Student: The target is a bacterial DUF3223 domain-containing protein, with this sequence: MPAKPVEIGSLSFARKGDANDFFRDMLYKYELGDKVTSKDAEILTHLMHMHPEATEKIGPGIESFSVRTADYGTRCFWVNRVDGTTEKFSFRACY

The starting design is an 86-residue minibinder: HLFFEERREEERYVADLIRRQIREAVEDEDDEYYERVVEYMEESDVVEYFARKVVDNEMTVISAAAMALDNIDGLIMAEDELAALQ

The predicted pose of the binder on its target:
């Protein structure tokens, strides 16, 4: 099957697998409970807007992101909203 | 009895949708990775777990499939890390 390229902000990946590797590496360099760096948060902000449920996930606005566990013990990114609430999302769902 | 059968049928239908979404998400990966994902879907209850989340209206199919694949990928990484130590 032909590869589908992925573009996220200024980042471009020839195929989904390359994007998966990139965000997996980003996800696993943090400890659980860590907030992501400002540089990674910029990338994740572009990614979050690509999520099919972006409006619901973003809510009143993005303040920051963290790495935490979610359903079934799954490590994932969490959006920290400006009103103090949080919500999980899968980077794979965004593309 | 009818409620049980309707629920089980819905869960199976949703689980099949989730499996389809996962296979499509990894179709551009190499064959070894694809086969390992399929094995994890068959050998664990991860898909059924997320199917129940969808049936309970806690997740969409798209989100459930992505989260299930995130979990499976983590299991593959853990297996590979263990093999590298041995």
């Amino acid at each position: 099957m032909p590869a589908k390229p992925v573009e996220i902000g200024s980042l471009s990946f020839a195929r989904k697998g390359d994007a998966n590797d990139f965000f997996r590496d980003m996800l696993y360099k943090y400890e659980l409970g860590d907030k992501v760096t400002s540089k990674d948060a910029e990338i994740l902000t572009h990614l979050m807007h690509m999520h099919p449920e972006a409006t619901e996930k973003i809510g009143p606005g993005i303040e920051s992101f963290s790495v935490r566990t979610a359903d079934y013990g799954t490590r994932c990114f969490w959006v920290n909203r400006v009103d103090g609430t949080t919500e999980k999302f899968s980077f794979r769902a965004c593309y | 009895h009818l409620f049980f059968e309707e629920r089980r049928e819905e869960e199976r239908y949703v689980a099949d949708l989730i499996r389809r979404q996962i296979r499509e998400a990894v179709e551009d990966e190499d064959d070894e990775y694809y086969e390992r994902v399929v094995e994890y879907m068959e050998e664990s209850d991860v898909v059924e777990y997320f199917a129940r989340k969808v049936v309970d209206n806690e997740m969409t199919v798209i989100s459930a499939a992505a989260m299930a694949l995130d979990n499976i990928d983590g299991l593959i990484m853990a297996e590979d890390e263990l093999a590298a130590l041995q």

Tutor: All structures and binding outcomes here are computed predictions, not measurements.

Student: The first trial makes Y49→F in binder helix 3 and G74→A in helix 4. Y49 lies against target D71 and Y72, while G74 grazes target Y28. Is the pair an upgrade?

Tutor: Yes, a predicted upgrade, and it becomes the baseline. Both positions keep their contacts, though binder M67 loses touch with target T74 and binder D73 packs less against target R24. Alanine may steady the helix better than glycine, but neither swap is isolated.

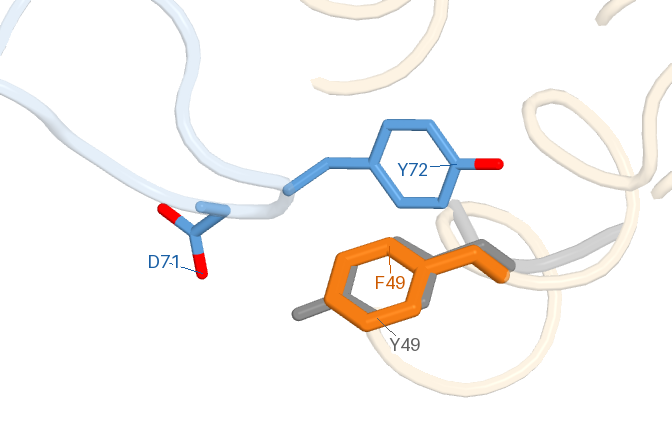
Y49→F beside target D71 and Y72, with the old side chain gray, the new one orange and target residues blue. Throughout, dashed lines are the polar contacts of just the one model drawn; the discussion ignores those that don't recur across predictions.

Student: Next is M67→K in helix 4, where the methionine rests against target K88. Is it expected to bind less well than the baseline?

Tutor: Yes, far weaker binding is predicted, so the baseline stays. No reliable bound arrangement emerges. A positive charge beside target K88 is plausibly unwelcome.

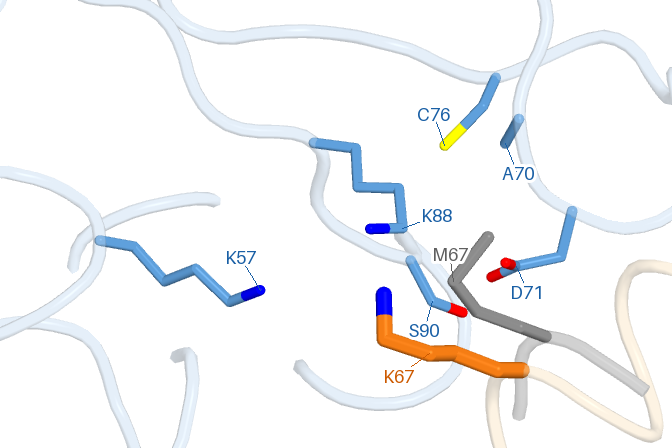
M67→K with target K57, A70, D71, C76, K88 and S90.

Student: Take F49→Y with V55→I, both in helix 3. F49 touches target D71 and Y72; V55 has no lasting target contact. Is this predicted to be a stronger binder?

Tutor: No, it is predicted to be equivalent, and neither swap is kept. Y49 has the same neighbors and I55 stays off the interface. The hydroxyl seems to matter little, hinting that G74→A drove the earlier gain, though V55→I clouds the comparison.

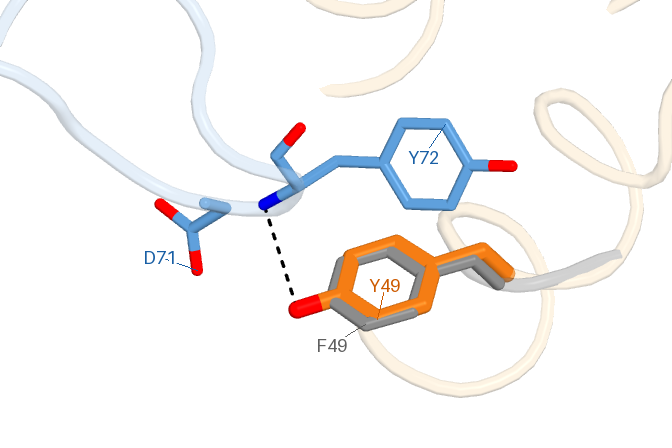
F49→Y beside target D71 and Y72.

Student: Now T60→L and M77→V. Binder T60, in a loop, hydrogen-bonds to target E53, and M77 in helix 4 leans on target R24 and Y28. An upgrade?

Tutor: No, a predicted downgrade, so both are dropped. L60 still touches target E53 but cannot hydrogen-bond through its side chain, and the shorter V77 reaches Y28 but not R24. Either loss could be responsible.

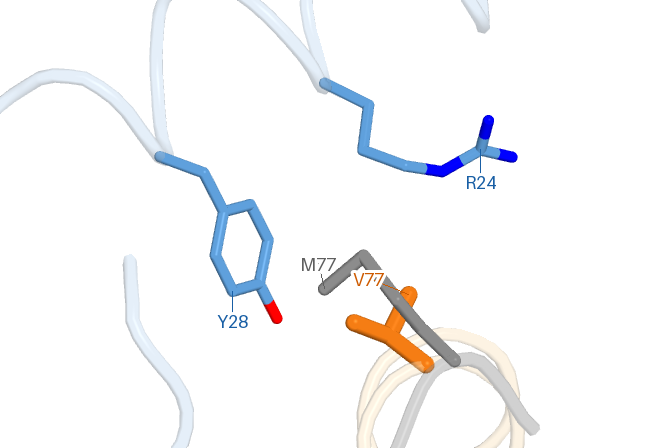
M77→V beside target R24 and Y28.

Student: What about E29→R with F50→K? The binder's loop residue E29 brushes target G17 and N20, and F50 in helix 3 sits against target D71 and Y72. Is weaker binding predicted?

Tutor: Yes, much weaker binding is expected, and the baseline holds. R29 pairs with target D21 but approaches the positive R24. K50 pairs with target D71 but gives up Y72, while the salt bridges from binder K53 to D71 and binder D73 to R24 vanish. The new charge pairs apparently come at the expense of existing ones.

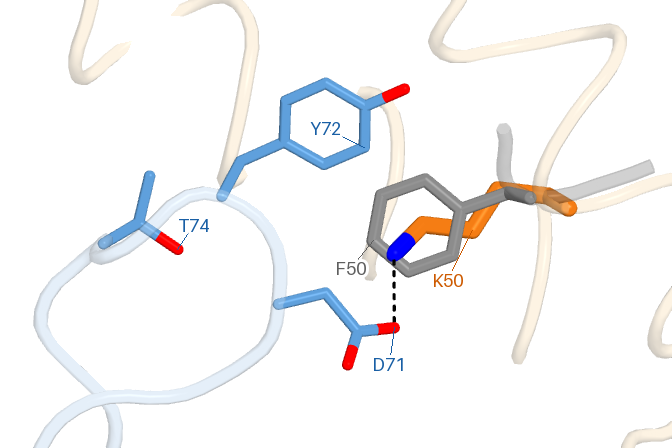
F50→K with target D71, Y72 and T74.

Student: Then M67→F, again replacing the methionine that meets target K88. Is it predicted to bind more strongly?

Tutor: Yes, more strongly in the prediction, and this is the new baseline. F67 nestles against target C76, K88, F89 and S90. A broad, uncharged ring probably covers this patch more fully than methionine does.

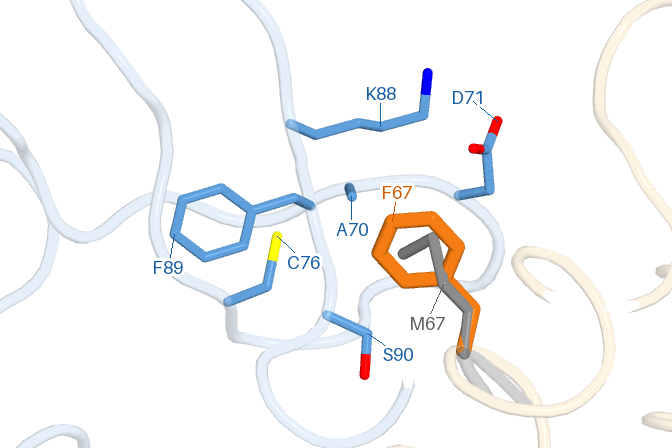
M67→F with target A70, D71, C76, K88, F89 and S90.

Student: In helix 4, binder D70 hydrogen-bonds to target S90 and forms a salt bridge with R92. Is D70→E an upgrade?

Tutor: No, more of a sidegrade by prediction, so D70 stays. E70 keeps the R92 bridge and trades the S90 bond for packing against target T74 and R92. Preserving the charge may be what makes the extra length tolerable.

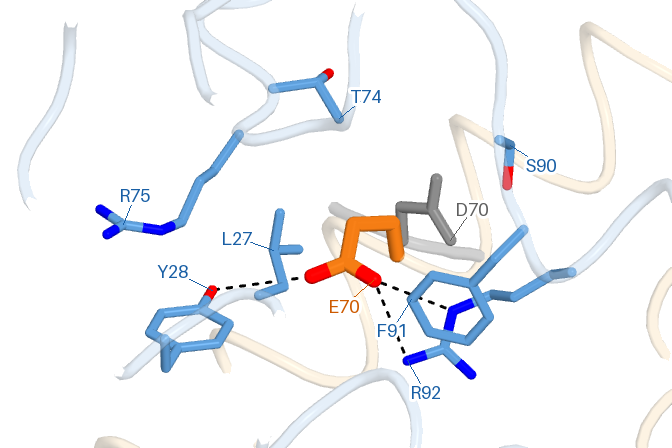
D70→E with target L27, Y28, T74, R75, S90, F91 and R92.

Student: F49→L replaces the binder ring lying against target D71 and Y72. Would one anticipate poorer predicted binding?

Tutor: No, comparable binding is predicted, and F49 stays. L49 touches only Y72. Binder D45 and V46 lose their hold on that tyrosine, while binder K53 gains contact with it. Position 49 seems not to require an aromatic ring.

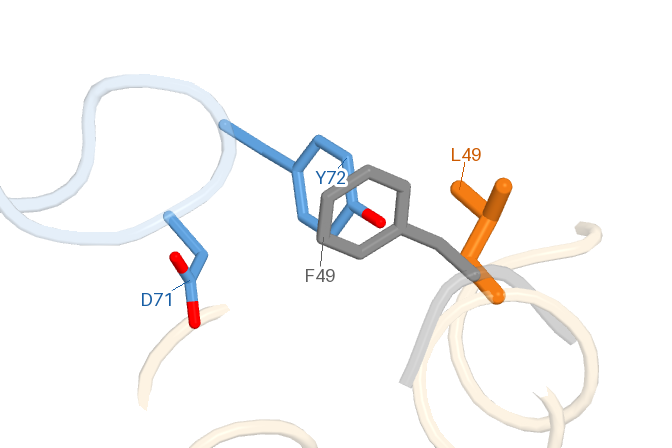
F49→L beside target D71 and Y72.

Student: Consider I62→V and A74→V in helix 4. I62 rests on target P52, and A74 just skims target Y28. Is that modelled as a stronger binder?

Tutor: No, it is predicted to be far weaker, and both are discarded. V62 only grazes target P52 and E53, and V74 gains no firm contact. Lost reach at 62 may contribute, as may valine's modest helix-forming tendency, but the contacts alone hardly explain so large a drop.

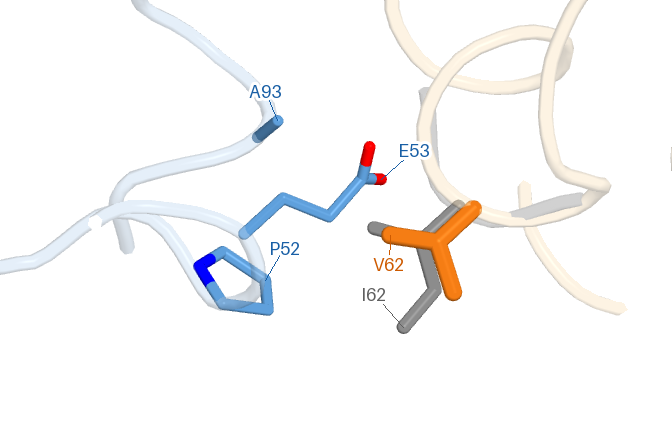
I62→V with target P52, E53 and A93.

Student: The binder's loop residue D28 touches target A3, hydrogen-bonds through its backbone to R15, and also bonds to the backbone of K16. Is D28→P an upgrade?

Tutor: No, a predicted downgrade, so D28 remains. P28 makes no persistent contact, and binder E29 loses its hydrogen bond to target N20. Proline has neither a carboxylate nor a backbone NH, and its rigidity may also reshape the loop.

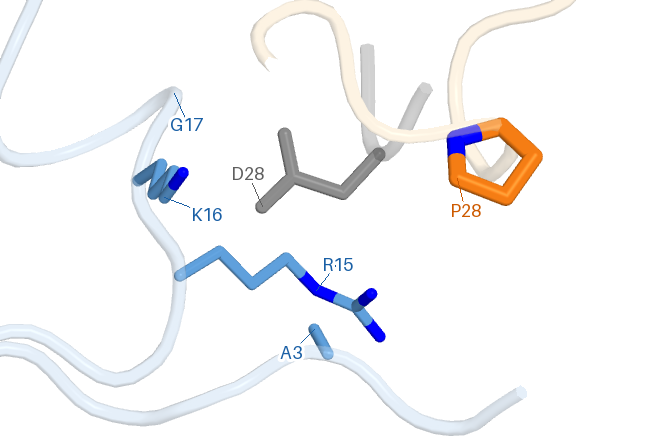
D28→P with target A3, R15, K16 and G17.

Student: Next door, E29→A replaces the side chain that hydrogen-bonds to target N20. Is the variant expected to bind less well?

Tutor: Yes, weaker binding is predicted, and E29 remains. A29 merely brushes target R15, and farther away binder I62 and F67 lose contact with target P52 and C76, respectively. The N20 bond may help hold the binder in position.

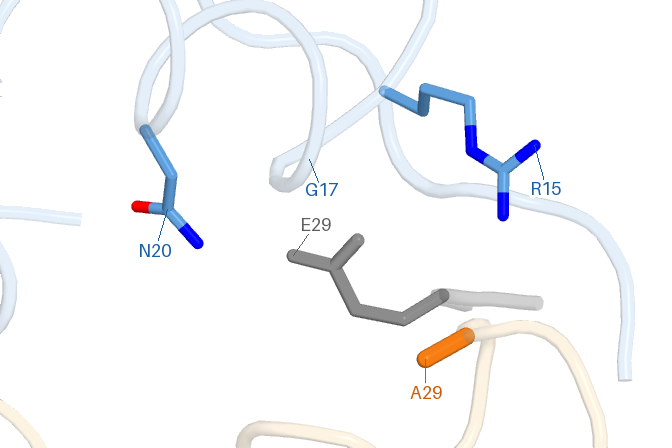
E29→A with target R15, G17 and N20.

Student: Now D70→F with M77→I. Binder D70 engages target S90 and R92, and M77 lies against target R24 and Y28. Is it predicted to be stronger than the baseline?

Tutor: No, far weaker in the prediction, so neither is kept. The complex has no dependable modelled arrangement. Putting a bulky ring where an acid meets R92 is a plausible cause, though the branched I77 could share the blame.

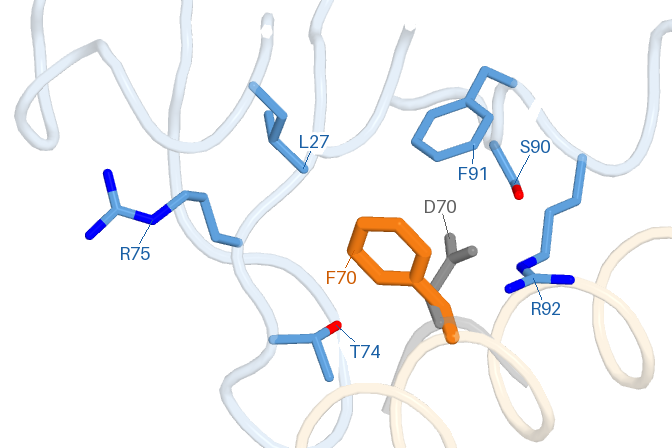
D70→F with target L27, T74, R75, S90, F91 and R92.

Student: Take F50→Y and S63→D. F50 contacts target D71 and Y72, and S63 in helix 4 hydrogen-bonds to target E53. Is this an upgrade?

Tutor: Yes, a predicted upgrade, and both enter the baseline. Y50 stays against target Y72 and hydrogen-bonds to its backbone. D63 hydrogen-bonds to target H51 and forms a salt bridge with K57, while binder F67 now also reaches target A70. These gains seem to outweigh having D63 near the negative E53, but the credit cannot be divided between the swaps.

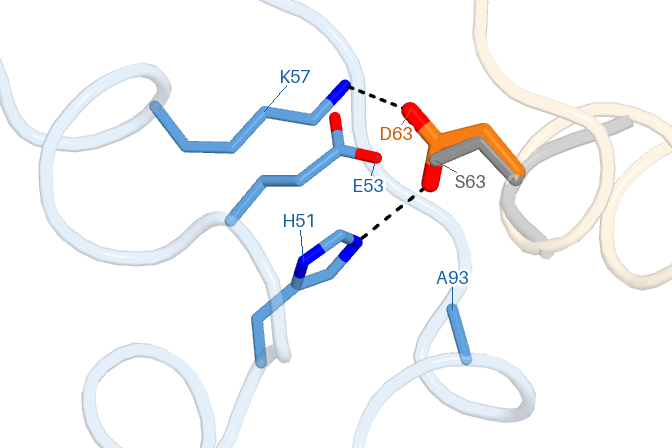
S63→D with target H51, E53, K57 and A93.

Student: What of V46→M and F67→E? V46 in helix 3 touches target Y72, and F67 covers target A70, C76, K88, F89 and S90. Would one anticipate a drop in predicted binding?

Tutor: Yes, far weaker binding is predicted, and both are dropped. M46 still meets Y72, though binder Y50 loses its bond there. E67 forms a salt bridge with target K88, but abandons the rest of the patch and sits near the negative D71. Taken with the lysine result, this suggests position 67 prefers nonpolar bulk to either charge, although V46→M may contribute.

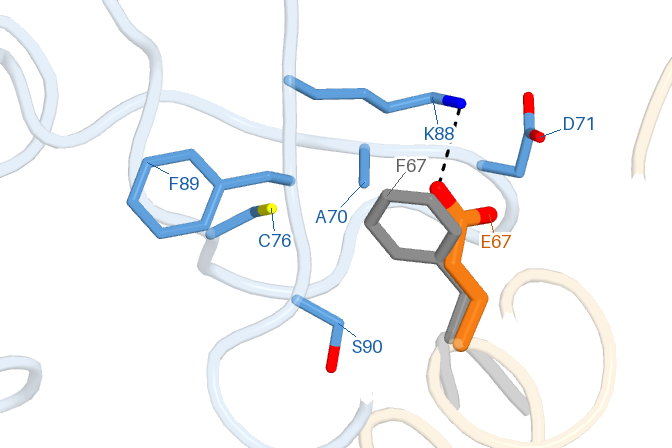
F67→E with target A70, D71, C76, K88, F89 and S90.

Student: Next are K53→E and A66→S. Binder K53 in helix 3 forms a salt bridge with target D71, and A66 in helix 4 tucks against target R92 and A93. Is the variant computed to be a stronger binder?

Tutor: No, it is predicted to be weaker, so the baseline stands. The new glutamate faces target D71 with a like charge, and S66 retains only A93. Turning attraction into repulsion is the likelier cause, but it is not tested alone.

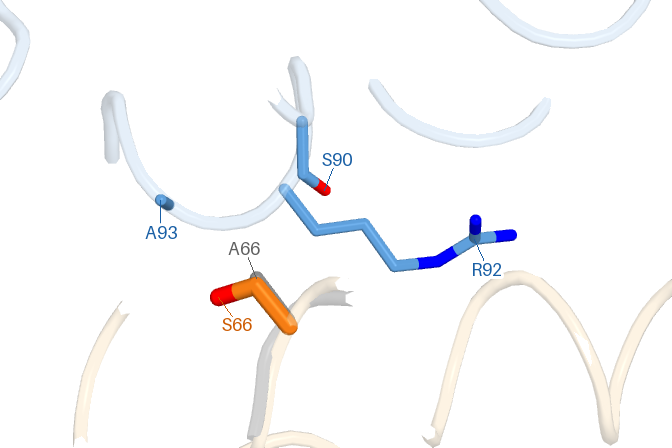
A66→S with target S90, R92 and A93.

Student: Now D30→G and D70→Q. The binder's loop residue D30 has no regular target partner, while D70 holds target S90 and R92. An upgrade?

Tutor: No, a predicted downgrade, and neither carries forward. G30 stays clear of the target. Q70 hydrogen-bonds to target S90 and the backbone of R75 and touches F91, but the R92 salt bridge is gone. Neutral contacts may not replace that charge, and glycine may also loosen the loop.

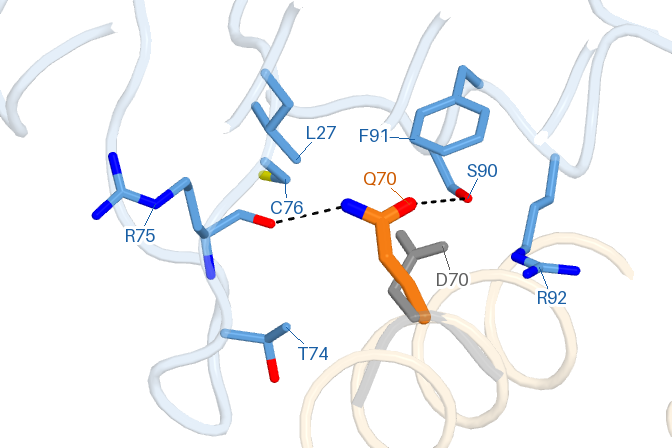
D70→Q with target L27, T74, R75, C76, S90, F91 and R92.

Student: Consider F49→M with D73→N. F49 lies against target D71 and Y72, and D73 in helix 4 forms salt bridges with target R24 and R92. Is this variant predicted to bind less well?

Tutor: Yes, much weaker binding is expected, so both are discarded. No trustworthy placement on the target emerges. Since position 49 tolerates leucine, suspicion falls mainly on removing the charge between the arginines, though that remains an inference.

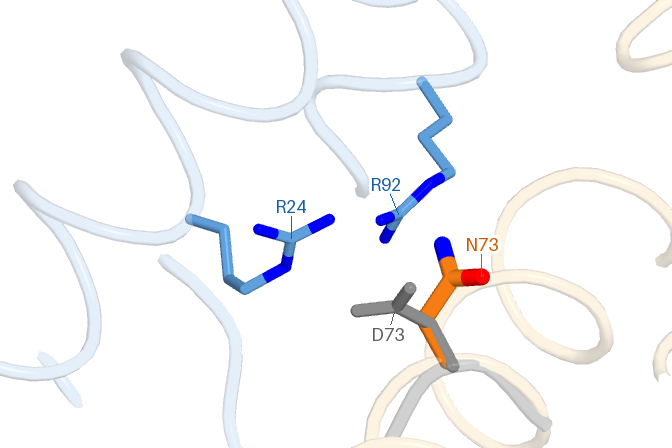
D73→N beside target R24 and R92, with the variant laid onto the earlier design's pose.

Student: V46→T alters the binder valine that rests against target Y72. Is it expected to bind more strongly?

Tutor: No, more weakly by prediction, and V46 stays. T46 hardly reaches Y72, and binder D45 and Y50 both lose their hydrogen bonds to it. Threonine is about valine's size, so its polarity probably unsettles the cluster around that ring.

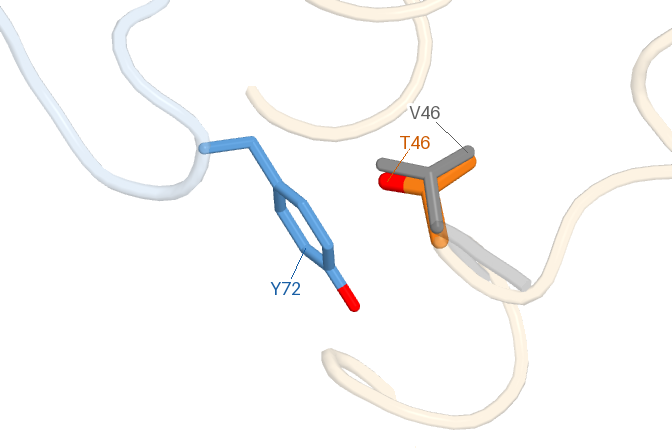
V46→T beside target Y72.

Student: Then D70→N with M77→A. Binder D70 pairs with target S90 and R92, and M77 reaches target R24 and Y28. Is this an upgrade?

Tutor: No, a large predicted downgrade, and the baseline is unchanged. N70 bonds to the backbone of target R75 in place of its former partners, and A77 makes no sustained contact. Losing both the charge and the long side chain probably leaves this end of helix 4 poorly anchored.

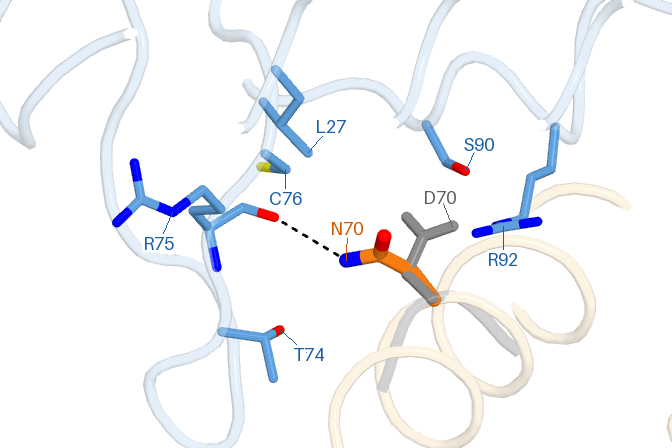
D70→N with target L27, T74, R75, C76, S90 and R92.

Student: Which design comes out best overall?

Tutor: The one carrying Y49→F, F50→Y, S63→D, M67→F and G74→A. It is predicted to bind far better than the start, with a confidently modelled interface. Its sequence is: HLFFEERREEERYVADLIRRQIREAVEDEDDEYYERVVEYMEESDVVEFYARKVVDNEMTVIDAAAFALDNIDALIMAEDELAALQ

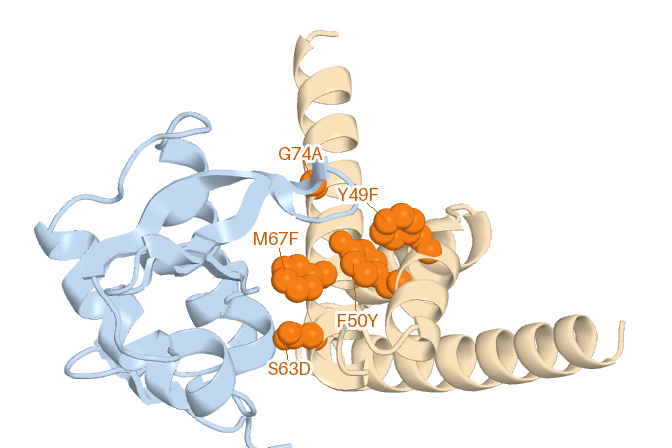
The final complex, with the target pale blue, the binder pale orange and side chains that differ from the start as orange spheres.

Student: So what does this target want from a binder?

Tutor: On binder helix 4, the predictions favor an aromatic ring at 67 over the target patch around K88, and acids at 70 and 73 facing target R92 and R24. Aspartate or glutamate serves at 70. From paired swaps, they also lean toward aspartate at 63 near target H51 and K57, isoleucine at 62, alanine at 66 and 74, and a long methionine at 77.

On helix 3, they favor enclosing target Y72 with nonpolar V46, Y50 and a ring or leucine at 49, while K53 pairs with target D71. In the binder's loops, they favor keeping the hydrogen bonds of D28, E29 and, less certainly, T60.

They disfavor charge at 67, threonine at 46, proline at 28 and alanine at 29. Combinations that neutralize 70 or 73, reverse the charge at 53 or replace M77 also fare poorly, as do those that give up ring packing to gain a salt bridge.